User: What is the target, and how does the starting design sit on it?

Advisor: The target is a hemerythrin-like domain-containing protein from the Sinorhizobium/Ensifer group, possibly a single domain of it. All structures and binding outcomes here come from computer prediction, not measurement.

User: These are the sequences.

Target: MQQQFSEHHELGQAYRELLSLCDRLETLADSIPRRIDLTSCRVIMTELPEKLRRVHALEEKILFPAVEDRRATDDRDALIARLRAEHDQDERAAAELVHVLKAVLDNRASLSWDAIGYMLRGFFETVRRHVATERLLLWRHA

Starting design, a 92-residue minibinder: NEALEKAREAAEKMEEMIDNGDFDVDKLFEYAFIISENLHSSEARFIILVIVLTIYMSMDDLDDPDVQEEFREEMKELLSLILEYIDEKENA

Predicted structure:
Amino acid sequence: MQQQFSEHHELGQAYRELLSLCDRLETLADSIPRRIDLTSCRVIMTELPEKLRRVHALEEKILFPAVEDRRATDDRDALIARLRAEHDQDERAAAELVHVLKAVLDNRASLSWDAIGYMLRGFFETVRRHVATERLLLWRHA
Amino acid sequence: NEALEKAREAAEKMEEMIDNGDFDVDKLFEYAFIISENLHSSEARFIILVIVLTIYMSMDDLDDPDVQEEFREEMKELLSLILEYIDEKENA
């Protein structure tokens, strides 16, 4: 089996799993403050940092080298730098989200429910946009 | 060139599936693999990557007519790019 094609499947599956966690985040955000599914909180806390890092690692391994086909433009290094910065920002946001959920589970949350909801929605909306935008940027029709 | 012909046949089979509403994901991946085995440039491999990602991002929701129509439009555009690439290589 070709190694590069197998890597395409790995990235595709990693995106699918991350977007599924975004769906969980949306369901959680829709349910607070009326209900908090503690199992969903624990799944998010356990899986989100790992699956996000896996997507970023696969993008850096597979997607960033593929951008080299655009060597004729001066913006290639700036694009890669921006994508790396987005990865760092999203990973920091995921860590903060996990800390907030841990505080909720421990009955130590200091943020209002409105603030928690805003944080959850900001996060999954950002991740969904980044996954969609990266495909469009590389598709050359955007 | 035999490789270009195999890649063209696979792309045309995928296009036929899309036109007929045949969204057998395993078959779509099989044709994408054939294209990948026969086109080796960075440009072609990039289009193939986007094809694979497009299938993964749509595959769980293909029972929704709006998702189906968007998927069909995106796939036909990507397959057109592959076929255009093959045409360019045959004329070089």
């Amino acid at each position: 089996m070709q190694q590069q094609f197998s890597e395409h499947h790995e990235l595709g599956q990693a995106y699918r799993e991350l977007l599924s966690l975004c769906d969980r985040l949306e369901t959680l955000a829709d349910s607070i403050p009326r209900r908090i599914d503690l199992t969903s909180c624990r799944v998010i806390m356990t899986e989100l940092p790992e699956k996000l890092r896996r997507v970023h690692a696969l993008e850096e391994k597979i997607l960033f080298p593929a951008v080299e086909d655009r060597r004729a433009t001066d913006d290639r290094d700036a694009l890669i730098a921006r994508l790396r910065a987005e990865h760092d920002q999203d990973e920091r946001a995921a860590a903060e989200l996990v800390h907030v959920l841990k505080a909720v589970l421990d009955n130590r949350a200091s943020l209002s429910w409105d603030a928690i909801g805003y944080m959850l929605r900001g996060f999954f909306e950002t991740v969904r946009r980044h996954v969609a935008t990266e495909r469009l940027l590389l598709w050359r029709h955007a | 060139n035999e490789a270009l012909e195999k890649a063209r046949e696979a792309a045309e089979k995928m296009e036929e599936m899309i036109d007929n509403g045949d969204f057998d994901v395993d078959k779509l991946f099989e044709y994408a693999f054939i294209i990948s085995e026969n086109l080796h440039s960075s440009e072609a491999r990039f289009i193939i990557l986007v094809i694979v990602l497009t299938i993964y991002m749509s595959m769980d929701d293909l029972d929704d007519p709006d998702v189906q129509e968007e998927f069909r439009e995106e796939m036909k555009e990507l397959l057109s790019l592959i076929l255009e690439y093959i045409d360019e290589k045959e004329n070089a």

Advisor: The binder lies across a mostly helical surface. Its helix 2 covers target Phe5 and His9. Helix 3 runs along the site, from Arg45 at target Gln4, through Leu49, Val52 and Leu53 around target His8 and Leu11, to Tyr56, which hydrogen-bonds to target His9. Binder Asp60, in the following loop, forms a salt bridge with target Arg16, and helix 4 meets target Arg135 and Trp139.

User: What does Val52→Lys do in the binder's helix 3?

Advisor: The design is predicted to bind far more weakly. Valine nestles against target Phe5 and His8, whereas with lysine no reliable bound arrangement emerges. A long, charged side chain probably cannot be buried there. The starting design remains the running best.

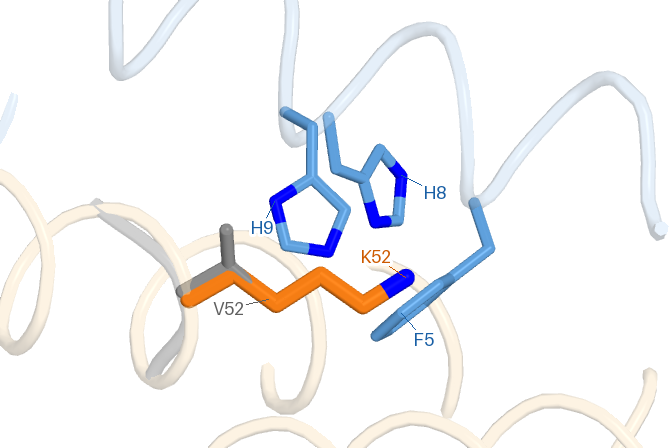
Val52→Lys laid onto the earlier pose near target Phe5, His8 and His9, with the old side chain gray, the new one orange and target residues blue. Throughout, dashed lines are the polar contacts of just the one model drawn; the text follows the consensus of the predictions, so the two can differ.

User: And Phe33→Glu, in helix 2?

Advisor: This is computed to be favorable and becomes the running best. Glutamate touches target Met1 and Phe5 just as phenylalanine does, so the contacts don't explain the gain.

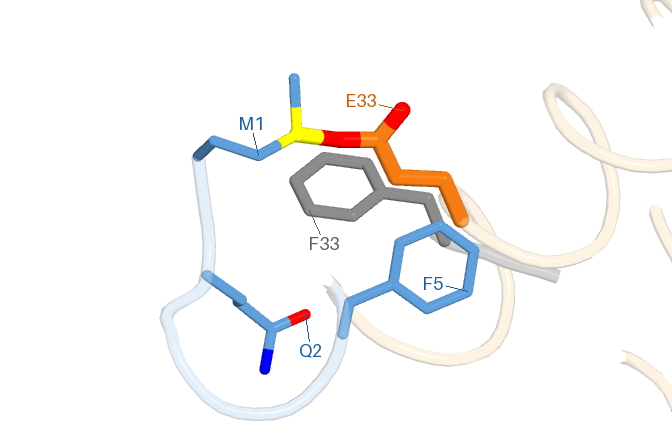
Phe33→Glu beside target Met1, Gln2 and Phe5.

User: How does Leu49→Tyr fare in helix 3?

Advisor: It is predicted to be severely damaging and is dropped. Leucine fits among target His8, Ile62 and Leu63; with tyrosine, the binder has no dependable placement. The larger ring and its hydroxyl likely overfill a mostly nonpolar space.

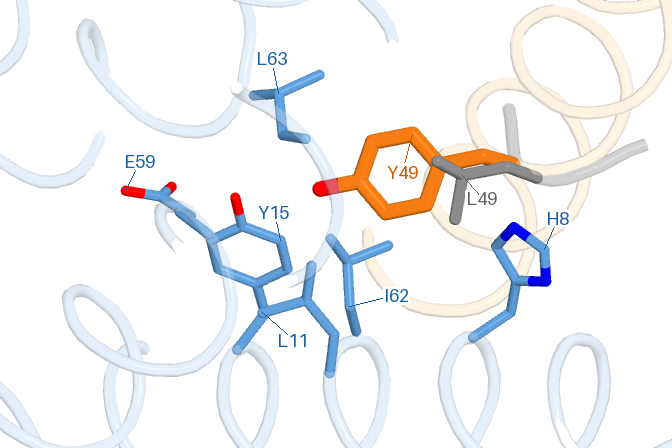
Leu49→Tyr with target His8, Leu11, Tyr15, Glu59, Ile62 and Leu63.

User: What about Glu74→Asp, in helix 4?

Advisor: It is predicted to be tolerated, without a gain, so Glu74 stays. The shorter acid keeps the salt bridge to target Arg135 and also touches target Trp139. Either length seems able to present the charge.

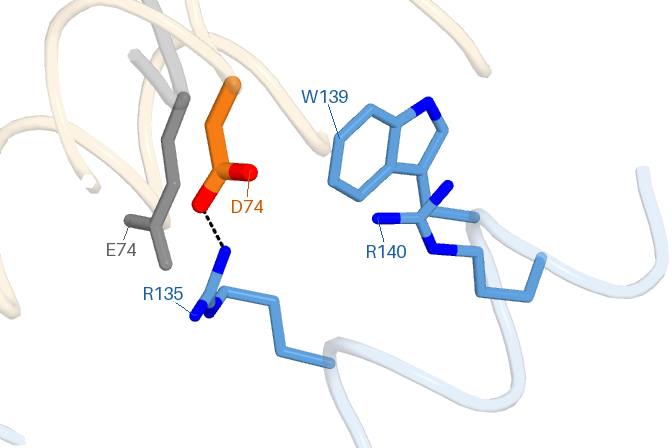
Glu74→Asp with target Arg135, Trp139 and Arg140.

User: Does Phe46→Leu in helix 3 change anything?

Advisor: Predicted binding is about the same, and Phe46 stays. Leucine keeps target Leu138 and Ala142, gives up Ala66 and Trp139, and picks up Arg70. A sizable nonpolar group apparently suffices, with or without a ring.

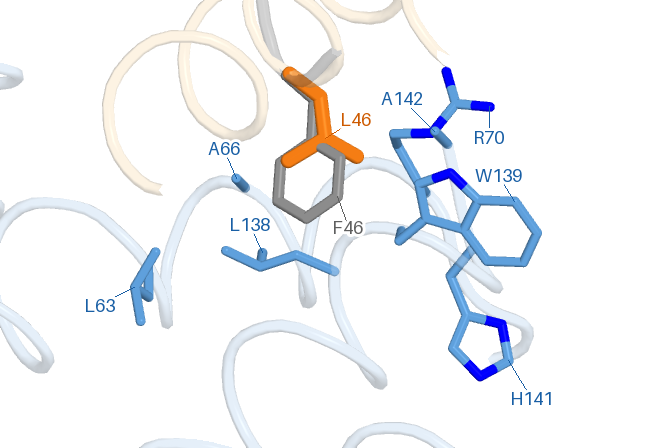
Phe46→Leu amid target Ala66, Arg70, Leu138, Trp139 and Ala142.

User: What follows from Met59→Glu, at the end of helix 3?

Advisor: The design is expected to be a weaker binder and is set aside. Glutamate keeps methionine's contact with target Arg16 and adds a salt bridge, while binder Met57 loses target Arg135. Binder Asp60 already pairs with Arg16, so a neighboring acid may bring more repulsion than benefit.

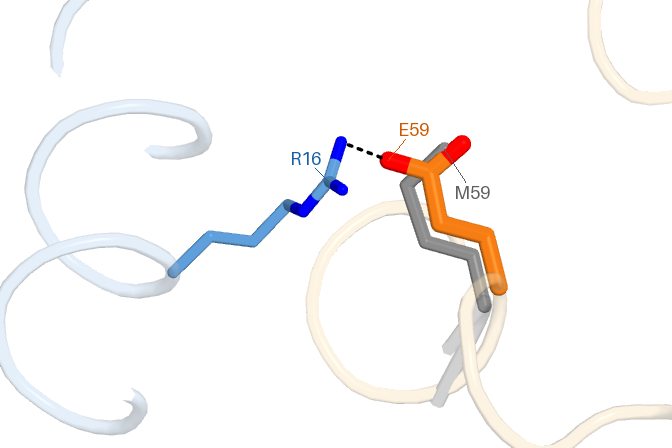
Met59→Glu next to target Arg16.

User: And Met57→Phe, on the same helix?

Advisor: The modelled interface improves, making this the running best. Phenylalanine retains methionine's contacts with target Val131 and Arg135 and extends to Tyr15 and Leu19. The ring plausibly fills this largely hydrophobic patch more completely, though contacts around target Trp139 also rearrange.

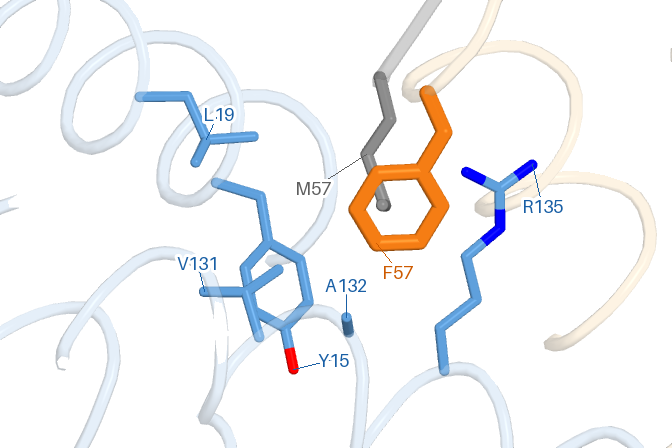
Met57→Phe among target Tyr15, Leu19, Val131 and Arg135.

User: What happens with Ser42→Gly, early in helix 3?

Advisor: It is computed to be neutral and is not kept. Serine only grazes target Arg70 and glycine has no lasting contact, so there seems little to lose.

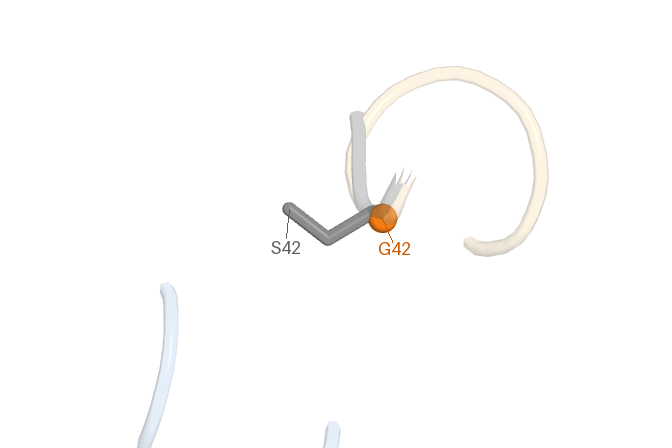
Ser42→Gly, with no target residue close enough to draw.

User: How about Glu43→Asp, Ile48→Val and Val50→Met together, all in helix 3?

Advisor: This design is predicted to bind more weakly, so none carries forward. Asp43 turns a glancing contact with target Arg70 into a salt bridge, Val48 stays on target Phe5, and position 50 moves from target Leu138 to Arg135. Binder Phe46, Leu49 and Glu74 each lose some packing. No single mutation can be blamed.

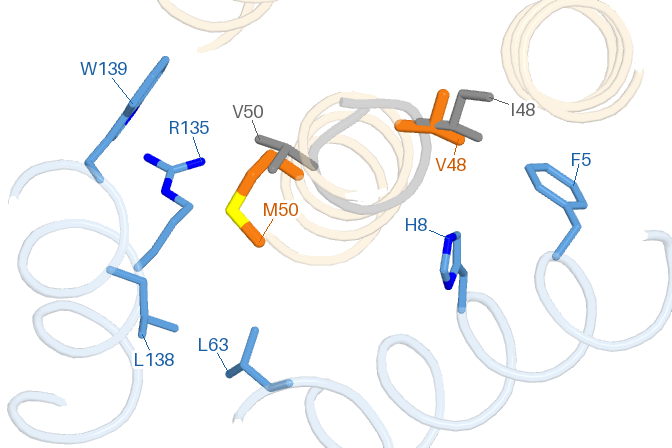
Val50→Met and Ile48→Val with target Phe5, His8, Arg135, Leu138 and Trp139.

User: What does Leu81→Phe do in helix 4?

Advisor: Predicted binding hardly changes, and Leu81 stays. Both side chains rest on target Ala142, and the ring finds no new partner.

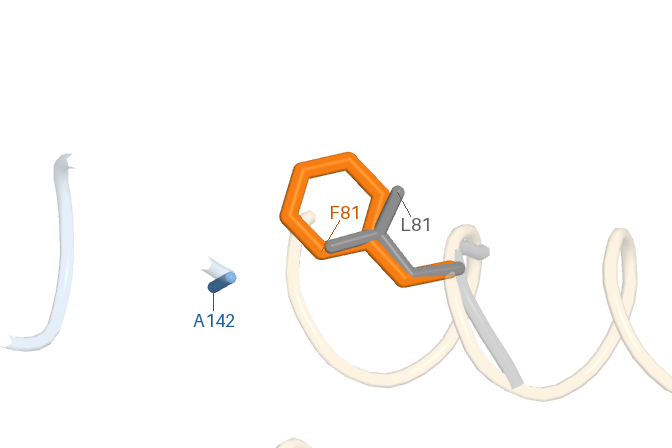
Leu81→Phe beside target Ala142.

User: And Leu53→Trp, midway along helix 3?

Advisor: The modelled interface deteriorates sharply, and the mutation is dropped. Leucine lies against target Leu11 and Tyr15. Tryptophan keeps Tyr15 but leaves Leu11 for Glu134 and Arg135. Binder Thr54 gains a hydrogen bond to target Arg135, but binder Leu49 loses target Ile62. The bulky ring probably cannot settle where leucine does and disturbs its neighbors.

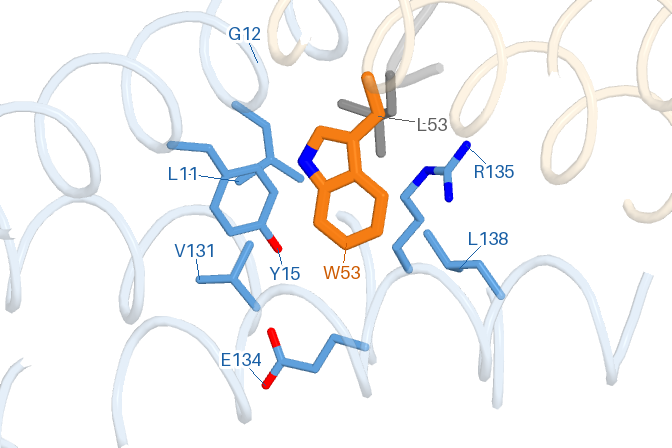
Leu53→Trp with target Leu11, Tyr15, Glu134 and Arg135.

User: What about Glu77→Phe, in helix 4?

Advisor: It is predicted to be tolerated but no better, so Glu77 stays. Both residues lean on target Trp139, and pairing it with another aromatic ring brings no evident benefit.

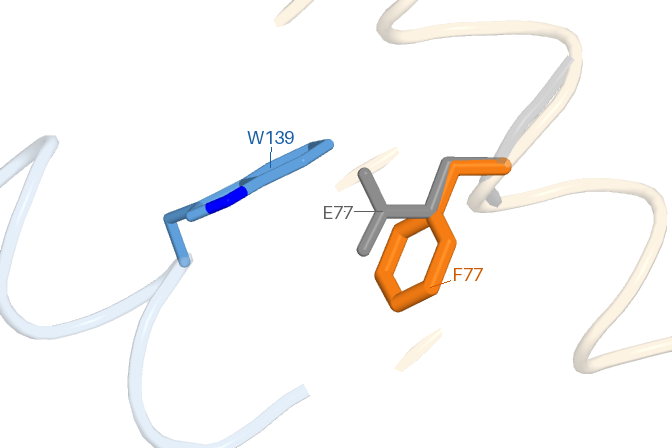
Glu77→Phe beside target Trp139.

User: How does Arg45→Leu turn out in helix 3?

Advisor: The design is expected to be a much weaker binder and is discarded. Arginine lies along target Gln4 and hydrogen-bonds to it; with leucine, the complex cannot be modelled with confidence. Leucine's side chain cannot make that bond, which may help position this end of the helix.

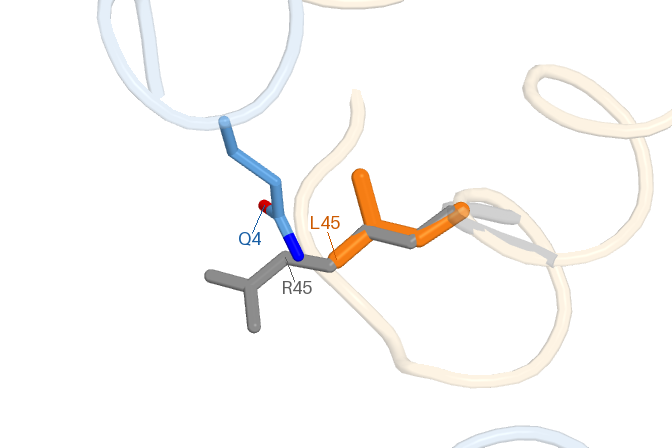
Arg45→Leu laid onto the earlier pose near target Gln4.

User: And Leu81→Ala?

Advisor: It is computed to be unfavorable, so Leu81 stays. Alanine loses steady contact with target Ala142. Since leucine and phenylalanine perform alike, the position seems to need enough length to reach it.

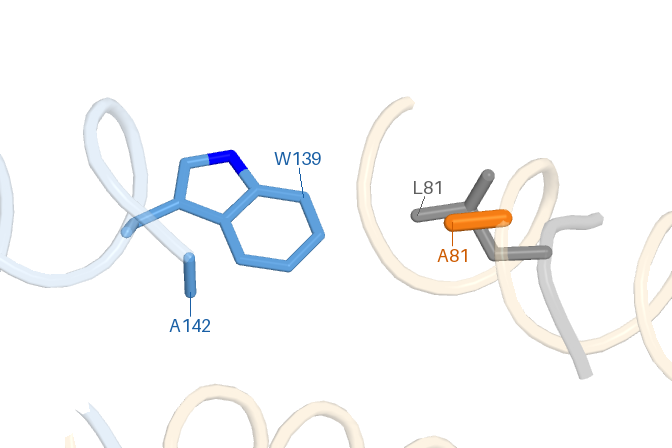
Leu81→Ala with target Trp139 and Ala142.

User: What does Phe57→Glu do?

Advisor: It is predicted to be damaging, and Phe57 is retained. Glutamate forms a salt bridge with target Arg135 but abandons Tyr15, Leu19 and Val131, while binder Glu74 loses its own bridge to that arginine. The design appears to give up hydrophobic packing merely to exchange one charge partner for another.

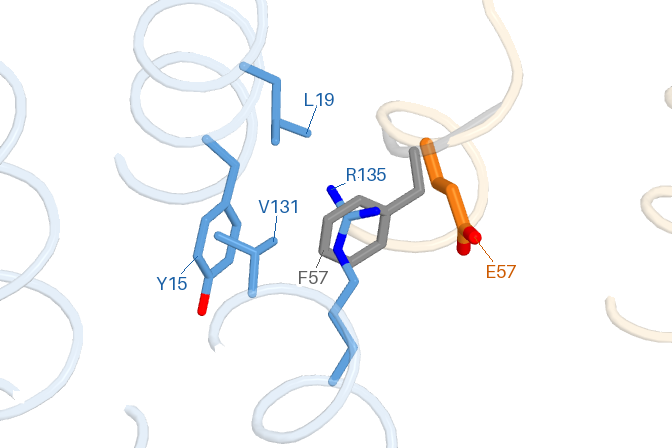
Phe57→Glu with target Tyr15, Leu19, Val131 and Arg135.

User: What about combining Glu43→Met, Phe46→Tyr and Val50→Gln?

Advisor: The combination is computed to be strongly unfavorable and is not kept. Met43 makes no steady contact. Tyr46 holds target Ala66, Arg70 and Leu138 but loses His141 and Ala142. Gln50 leaves target Leu138, hydrogen-bonds to Arg135 and touches Trp139. The whole binder shifts. Polar groups near Leu138 may be responsible, but the mutations cannot be judged separately.

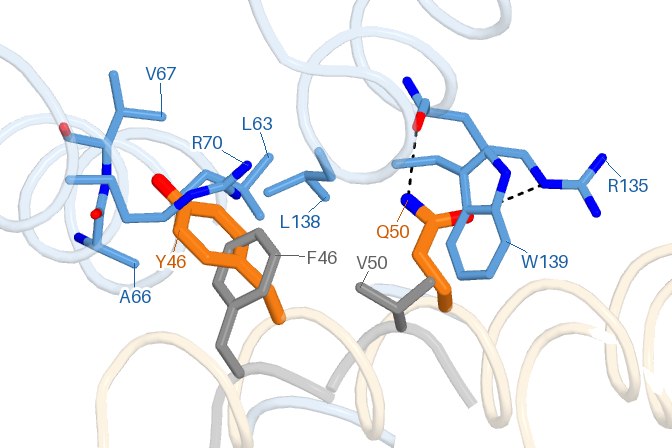
Phe46→Tyr and Val50→Gln with target Ala66, Arg70, Arg135, Leu138 and Trp139.

User: And Glu77→Gln?

Advisor: The modelled interface is about as good as before, so Glu77 stays. Glutamine also rests on target Trp139. With acid, amide and ring performing alike, this position appears undemanding.

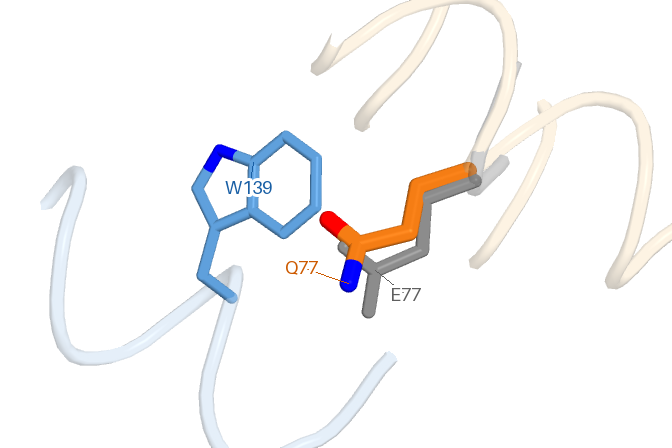
Glu77→Gln beside target Trp139.

User: How do Glu43→Asp and Val50→Leu fare with Leu78→Ala in helix 4?

Advisor: This design is predicted to bind more tightly and becomes the running best. Asp43 again forms the salt bridge with target Arg70. Leu50 moves from target Leu138 to Trp139, which Ala78 only brushes where Leu78 lay against it. Shrinking one side chain may make room for the other, although binder Leu49, Leu53 and Phe57 each lose some packing. The credit belongs to the set, particularly as Asp43 also appears in a design predicted to be weaker.

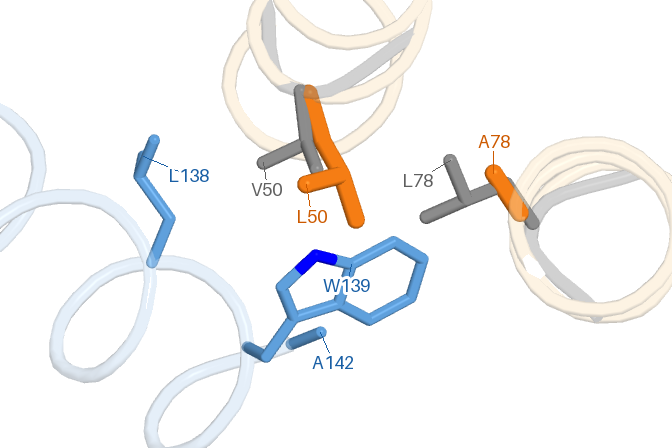
Val50→Leu and Leu78→Ala with target Leu138, Trp139 and Ala142.

User: Which design is best overall?

Advisor: That last one, carrying Phe33→Glu, Glu43→Asp, Val50→Leu, Met57→Phe and Leu78→Ala. It is predicted to bind far more tightly than the starting design, with a confidently modelled interface.

Final design: NEALEKAREAAEKMEEMIDNGDFDVDKLFEYAEIISENLHSSDARFIILLIVLTIYFSMDDLDDPDVQEEFREEMKEALSLILEYIDEKENA

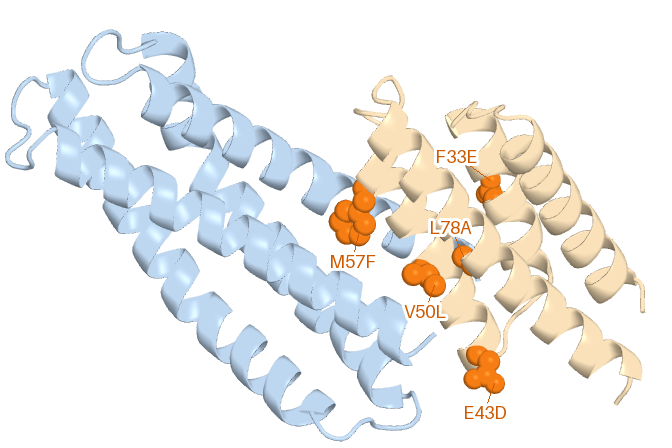
The whole final complex, with the target pale blue, the binder pale orange and side chains that differ from the start as orange spheres.

User: So what does this target want from a binder?

Advisor: The predictions favor a closely fitted, mostly nonpolar face on helix 3: compact Val52 against target Phe5 and His8, leucines at 49 and 53 near target His8 and Leu11, Phe57 over target Tyr15 and Val131, and phenylalanine or leucine at 46 by target Leu138. Position 81 needs enough bulk to reach target Ala142.

Around that face, they favor Arg45 bonding to target Gln4, Glu33 over phenylalanine, and Asp43, Leu50 and Ala78 as a set. Either acid at 74 pairs with target Arg135, and positions 42 and 77 are permissive. Binder Tyr56 and Asp60 keep their bonds to target His9 and Arg16, but no mutation tests them.

The predictions argue against large rings at 49 or 53, lysine at 52, leucine at 45, and glutamate at 57 or 59, where even a new salt bridge accompanies weaker predicted binding.